Side-chain swaps in a minibinder against a Lachnospiraceae HNH nuclease domain-containing protein

The binder covered a mostly helical surface of its target, an HNH nuclease domain-containing protein from Lachnospiraceae, where aromatic and leucine side chains lay among charged and polar ones. All structures were modeled, so every effect on binding described here is a prediction and not a measurement.

Target sequence: MLEKYNAAVYREKYPISVEILHKAYIDEGKTLKEMCNIIGVTSPITVSKILKAYGFDTNKNSKATNQTKNGRTDKEFKQLLIEEYVKNRRSIDSIAQELSVSNRTILNYLKRYGISRRSRNEKSSCFTGGRNICSNGYVEIIVPGHPATNARGYVYEHRIVAEKKLGRYLRSDEVVHHIDGNKTNNSPDNLIVLSNEDHATLHALLKSGMSYEDAIREVLL

Starting binder, a two-helix miniprotein of 66 residues: SEVARLERRLYKMRLLIGAQRQLLREAREAGESPELQQKYADELRDSMRAYRKYMRYLRAARRRAQ

Computed backbone of the complex, before any changes:
Amino acid sequence: MLEKYNAAVYREKYPISVEILHKAYIDEGKTLKEMCNIIGVTSPITVSKILKAYGFDTNKNSKATNQTKNGRTDKEFKQLLIEEYVKNRRSIDSIAQELSVSNRTILNYLKRYGISRRSRNEKSSCFTGGRNICSNGYVEIIVPGHPATNARGYVYEHRIVAEKKLGRYLRSDEVVHHIDGNKTNNSPDNLIVLSNEDHATLHALLKSGMSYEDAIREVLL
Amino acid sequence: SEVARLERRLYKMRLLIGAQRQLLREAREAGESPELQQKYADELRDSMRAYRKYMRYLRAARRRAQ
């Protein structure tokens, strides 16, 4: 059925502190049923909708394992780093910037979890040749047969990654923006496709001294 | 959407905060130096401050979406 569910409606109807939800759901590992008493509702389904409305991930498989101690949240962060750093090949810089922590903090968690640092220039099945950093700071790679290759057969890596996410080639009025401002971070989650106009607006806001996070938010309005 | 992006960011930040709380708890139980325990506590406090900032952005974005 059409969800009467709307995140804004649920937040307004259930004005509960995110810290209380985080403590119960994440830190203490309470089930949805146990949280019914904390929130003051009768249905675990309603609790799930409230959690989603406040931005919690209600991952079913993780819930089913239920923690015997507070190690569940640590394992979930480890899994996040595996997904972002190892599988999605996001840079440490990108992850740190998204989480508002230092690169050293991310490095410390990688070490804590036994995740080996990735070698730069390591070949992958998705790329057929060497990588080069242009004077403008962008990474280019050899991708034979791509319509946007330069005379040497190189194309910007961010273009290839963005087109894979979109499932199509970029249009002439589209550019790829690096969310964290790091031109060498071509993780899929660090890239968004903007119109030329929105991209120009974004850069103007950054030049005026606005933070990346605030400027991105302003442009996406 | 702007709301969805902020929600995913806050989710990831909550996972980090959970890991930071676990690390601090372990340091206290192990009797680690007061300096190390304070470092972990400061990192947690900073992460929670950032989390509250992004919650304010999310609330504003939700109002605009109404």

Each round made a single swap in the template, the best design up to that point.

In round 1, introducing leucine in place of the binder's Lys12 sharply decreased predicted affinity. This first-helix lysine had packed against the target's Leu80 and Glu98 and formed salt bridges with Glu84 and Glu98, despite the like charge of Arg90 nearby. The variant could not be placed reliably, probably because leucine left the glutamates without their positive partner.

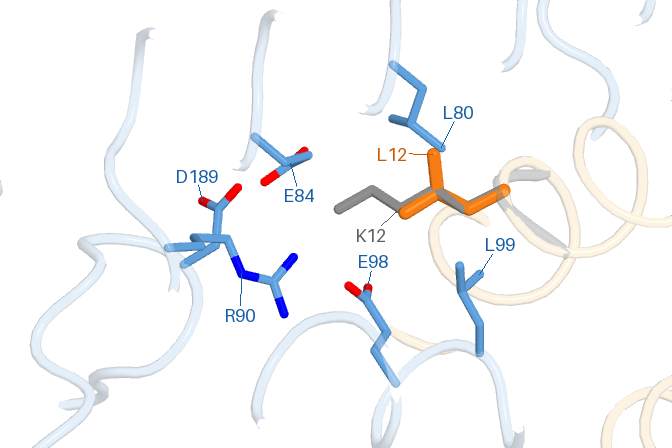
Leucine (new, orange) in place of Lys12 (old, gray), overlaid on the earlier pose near target Leu80, Glu84, Arg90 and Glu98 (blue). The close-ups each come from a single predicted structure, whose polar contacts are dashed; the text counts only contacts that most of the models share.

In round 2, with isoleucine in place of Tyr51, binding was predicted to be much poorer. The tyrosine, on the binder's second helix, had rested against the target's Val18. No dependable pose emerged, and the shorter, branched isoleucine may have failed to fill the space of the ring.

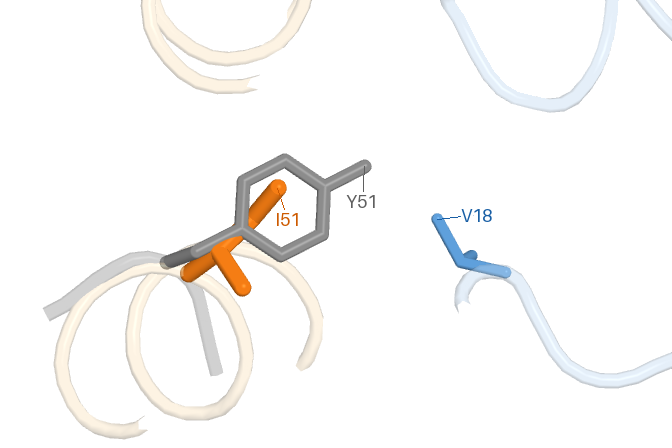
Isoleucine in place of Tyr51, overlaid on the earlier pose beside target Val18.

In round 3, the binder with methionine in place of Leu16 fell far below the template in predicted binding. The first-helix leucine had packed on the target's Phe77 and Leu99, whereas the variant found no settled position. Methionine is also hydrophobic, which suggested that side-chain shape mattered here.

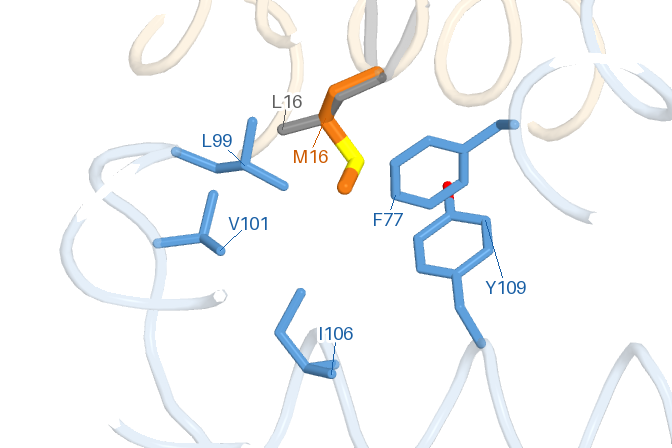
Methionine in place of Leu16, overlaid on the earlier pose near target Phe77, Leu99 and Tyr109.

Introducing alanine in place of Arg64 in round 4 left predicted affinity about the same. The pose shifted, but neither residue, near the end of the binder's second helix, made lasting contact with the target. The template kept its arginine.

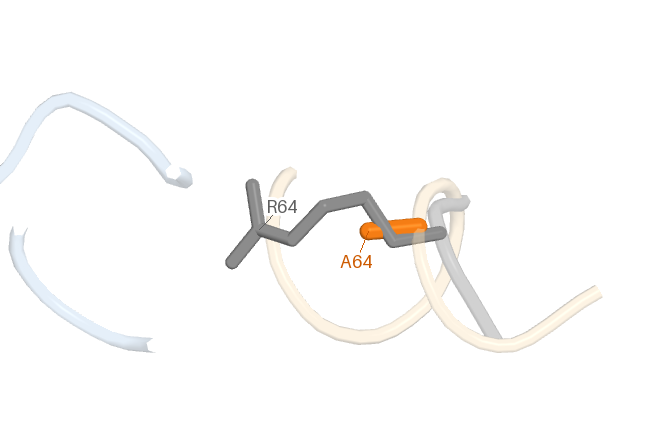
Alanine in place of Arg64, with the old binder overlaid on the new pose and no target residue in range.

With methionine in place of Leu15 in round 5, binding was expected to be far weaker. This first-helix leucine had lain against the target's Glu76, Phe77 and Leu80. The variant's placement was uncertain, perhaps because a flexible, unbranched chain fitted that patch less snugly.

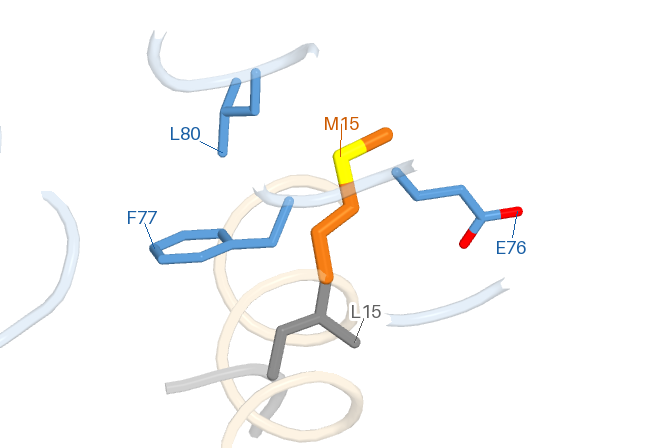
Methionine in place of Leu15, near target Glu76, Phe77 and Leu80.

The binder of round 6, with leucine in place of Ala50, was predicted to underperform the template badly. The alanine, in the second helix, had only grazed Ser100 in a target loop. Leucine gave no trustworthy pose and may have been too bulky for the space.

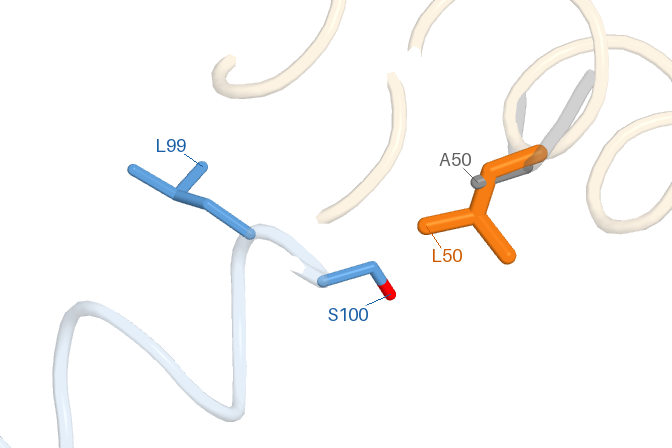
Leucine in place of Ala50, overlaid on the earlier pose near target Leu99 and Ser100.

In round 7, introducing valine in place of Leu23 increased predicted affinity. The first-helix leucine had scarcely reached the target's Tyr109 and Arg112, but valine packed against both in a shifted pose. The smaller side chain plausibly let the helix settle closer. The binder's Glu2 also gained packing on target Leu205, Arg5 a salt bridge to Asp198, and the Leu6 backbone a hydrogen bond to Glu218. This design became the template.

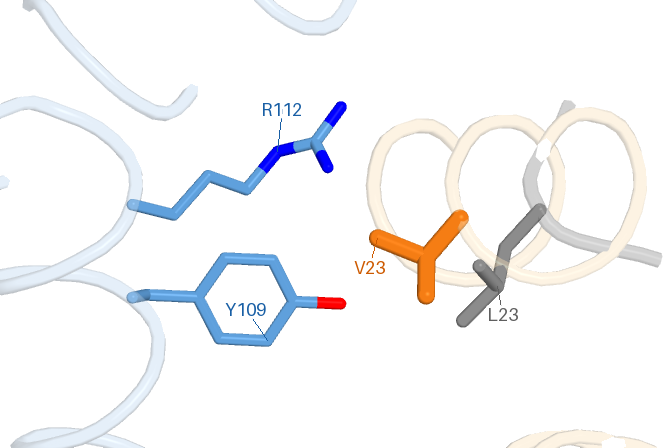
Valine in place of Leu23, beside target Tyr109 and Arg112.

In round 8, with arginine in place of Gly18, predicted binding was much poorer. The glycine, in the binder's first helix, had lightly brushed the target's Arg72. The variant could not be positioned with confidence, possibly because a long, positive side chain brought both crowding and repulsion.

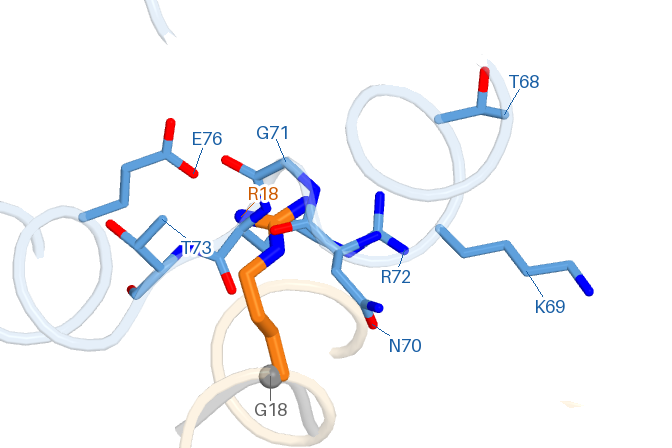
Arginine in place of Gly18, overlaid on the earlier pose near target Asn70, Arg72, Thr73 and Glu76.

In round 9, the binder with glutamine in place of Leu15 trailed the template by a wide predicted margin. The leucine had packed on the target's Glu76, Phe77 and Leu80, and glutamine yielded no reliable pose. A polar amide presumably suited this largely oily patch poorly, although the earlier methionine result implied that shape also counted.

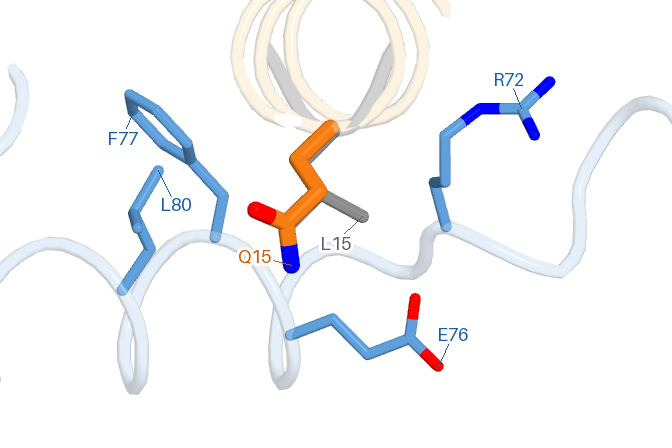
Glutamine in place of Leu15, overlaid on the earlier pose near target Glu76, Phe77 and Leu80.

Introducing tyrosine in place of Leu16 in round 10 greatly lowered predicted affinity. In this template the leucine packed on the target's Phe77, while the variant had no well-defined pose. Taken with methionine, the result suggested a site fitted to leucine and intolerant of longer side chains.

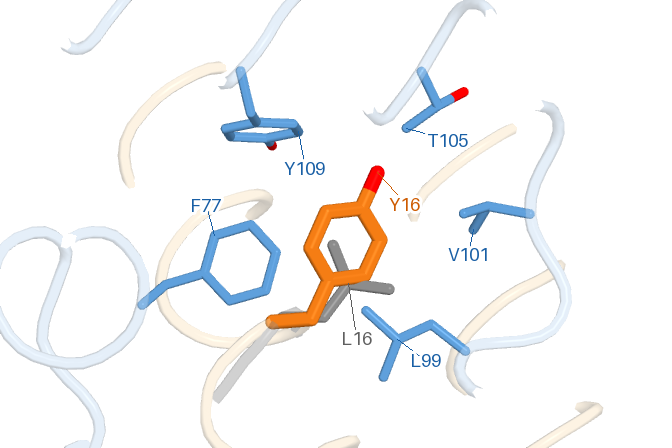
Tyrosine in place of Leu16, overlaid on the earlier pose near target Phe77, Leu99 and Tyr109.

With asparagine in place of Lys53 in round 11, binding was expected to be far worse. The second-helix lysine had packed and formed a salt bridge with the target's Asp214, close to the like-charged Arg217. Short, neutral asparagine made no persistent contact, and the pose moved. The binder's Tyr57 also left Asp214, and Arg9 lost its hydrogen bond to target Ser100, so the salt bridge may have steadied this arrangement.

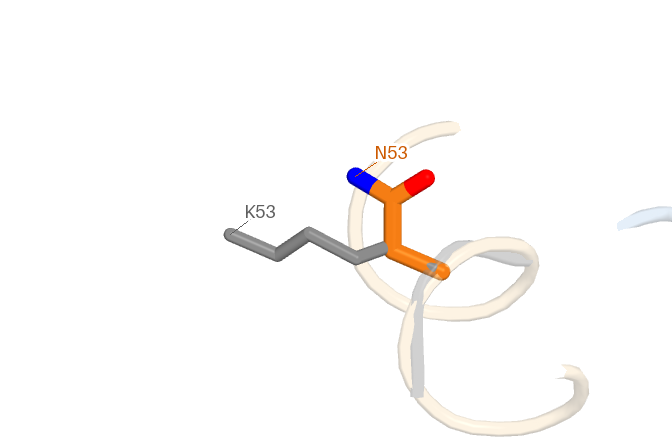
Asparagine in place of Lys53, with the old binder overlaid on the new pose and no target residue in range.

The binder of round 12, with tryptophan in place of Gln20, was predicted to bind far less well than the template. The backbone of this first-helix glutamine had hydrogen-bonded to the target's Tyr109. Tryptophan instead packed on target Ala204 in a different pose, suggesting that its large rings did not fit the original site.

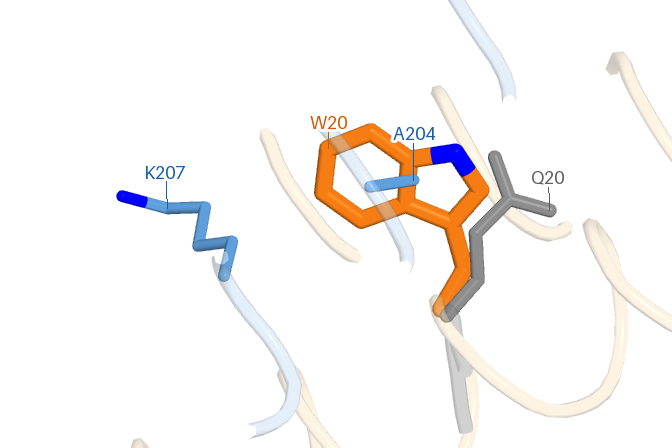
Tryptophan in place of Gln20, with the old binder overlaid on the new pose near target Ala204 and Lys207.

In round 13, introducing valine in place of Ala19 markedly decreased predicted affinity. The first-helix alanine had packed on the target's Phe77 and Tyr109, and valine kept these contacts while adding Thr73. However, the binder's Val23 came away from Tyr109, and Arg9 lost its hydrogen bond to target Ser100 and its packing on Arg217. The extra bulk seemed to prop the helix away from the surface.

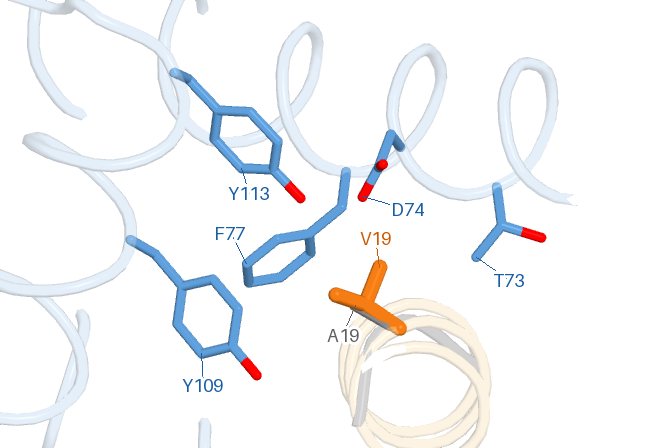
Valine in place of Ala19, with the old binder overlaid on the new pose near target Thr73, Phe77 and Tyr109.

In round 14, with glycine in place of Ala50, predicted binding was poorer. The alanine's faint contact with target Ser100 disappeared, and the binder's Leu6 lost its packing and backbone hydrogen bond with target Glu218. Glycine tends to loosen helices, so alanine may have offered helical stability without the bulk of leucine.

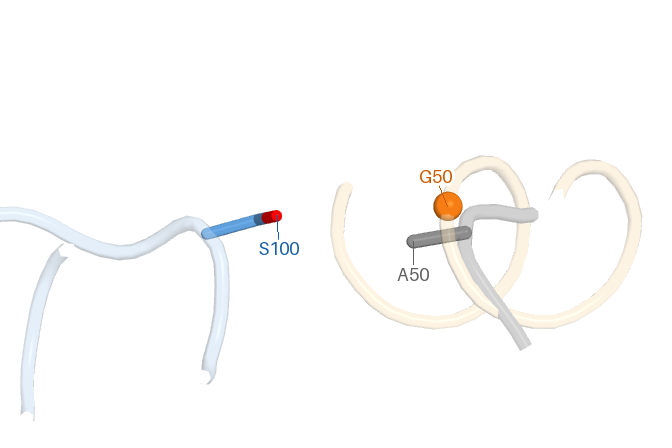
Glycine in place of Ala50, near target Ser100.

In round 15, the binder with glutamate in place of Met55 was predicted to outbind the template. This second-helix methionine had packed on the target's Val18 at the start but no longer held a steady contact, and glutamate made none either. The pose shifted, bringing the binder's Arg25 against target Gln67, while Arg9 gave up hydrogen bonds to Ser100 and the Gln97 backbone. These contacts did not clearly explain the gain. The swap was carried forward.

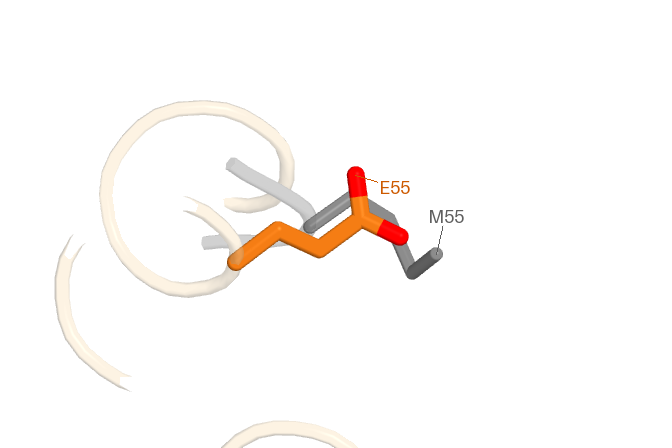
Glutamate in place of Met55, with no target residue in range.

Introducing isoleucine in place of Leu15 in round 16 reduced predicted affinity. Leucine had packed on the target's Thr73, Glu76, Phe77 and Leu80, but isoleucine kept only Glu76 and Phe77. The binder's Leu16 gained target Leu99 but lost Tyr109, Ala19 left Asp74, and Arg25 left Gln67. Branching nearer the backbone probably spoiled the fit, again pointing to a preference for leucine's shape.

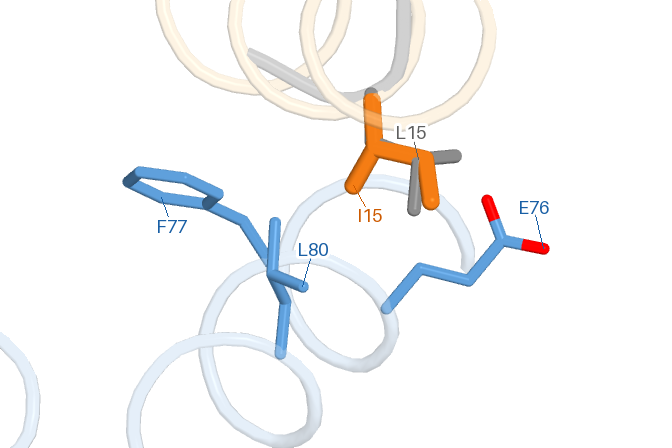
Isoleucine in place of Leu15, with the old binder overlaid on the new pose near target Glu76, Phe77 and Leu80.

With methionine in place of Gln20 in round 17, binding was predicted to be better. The glutamine now only skimmed the target's Tyr109. Methionine lightly touched Val101 and Thr105 as well as Tyr109, and the binder's Leu16 regained packing on target Leu99. A slim, nonpolar chain may have suited this partly hydrophobic edge better than an amide or the bulky tryptophan. This swap was kept.

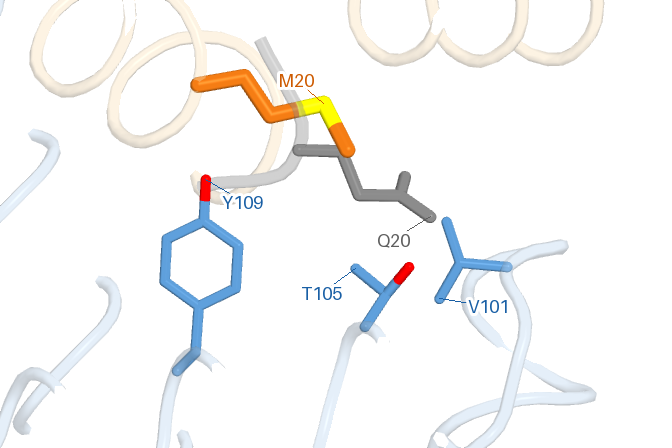
Methionine in place of Gln20, near target Val101, Thr105 and Tyr109.

The best design combined valine in place of Leu23, glutamate in place of Met55 and methionine in place of Gln20. Its predicted binding was far better than that of the starting binder, and its interface was modeled with confidence.

Final binder sequence: SEVARLERRLYKMRLLIGAMRQVLREAREAGESPELQQKYADELRDSMRAYRKYERYLRAARRRAQ

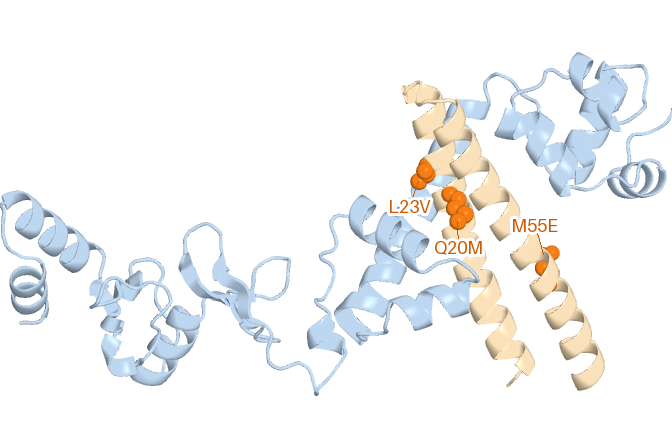
The final complex, with the target in pale blue, the binder in pale orange and side chains that differ from the start as orange spheres.

Overall, the predictions favored a first helix fitted closely to the target's Phe77, Leu80, Leu99 and Tyr109. This called for leucine at binder positions 15 and 16, small alanine at 19, compact valine at 23 and flexible methionine at 20, with Met13 also resting on target Leu99. Complementary charges flanked this core: the binder's Lys12 paired with target Glu84 and Glu98, and its Glu26 with Arg112. Binder Arg9 hydrogen-bonded to the target's Glu98 backbone, while Arg21, Gln22 and Arg25 lay along the polar stretch from Asn66 to Asp74, although these positions and Met13 and Glu26 were never varied.

On the binder's second helix, the predictions favored glutamate at 55 and retaining Ala50, Tyr51 and Lys53, even though none was a main contact in the final model. They disfavored removing the positive charge at 12 or 53, reshaping either core leucine, placing glycine at 50, and introducing arginine at 18, valine at 19, tryptophan at 20 or leucine at 50, where space appeared limited.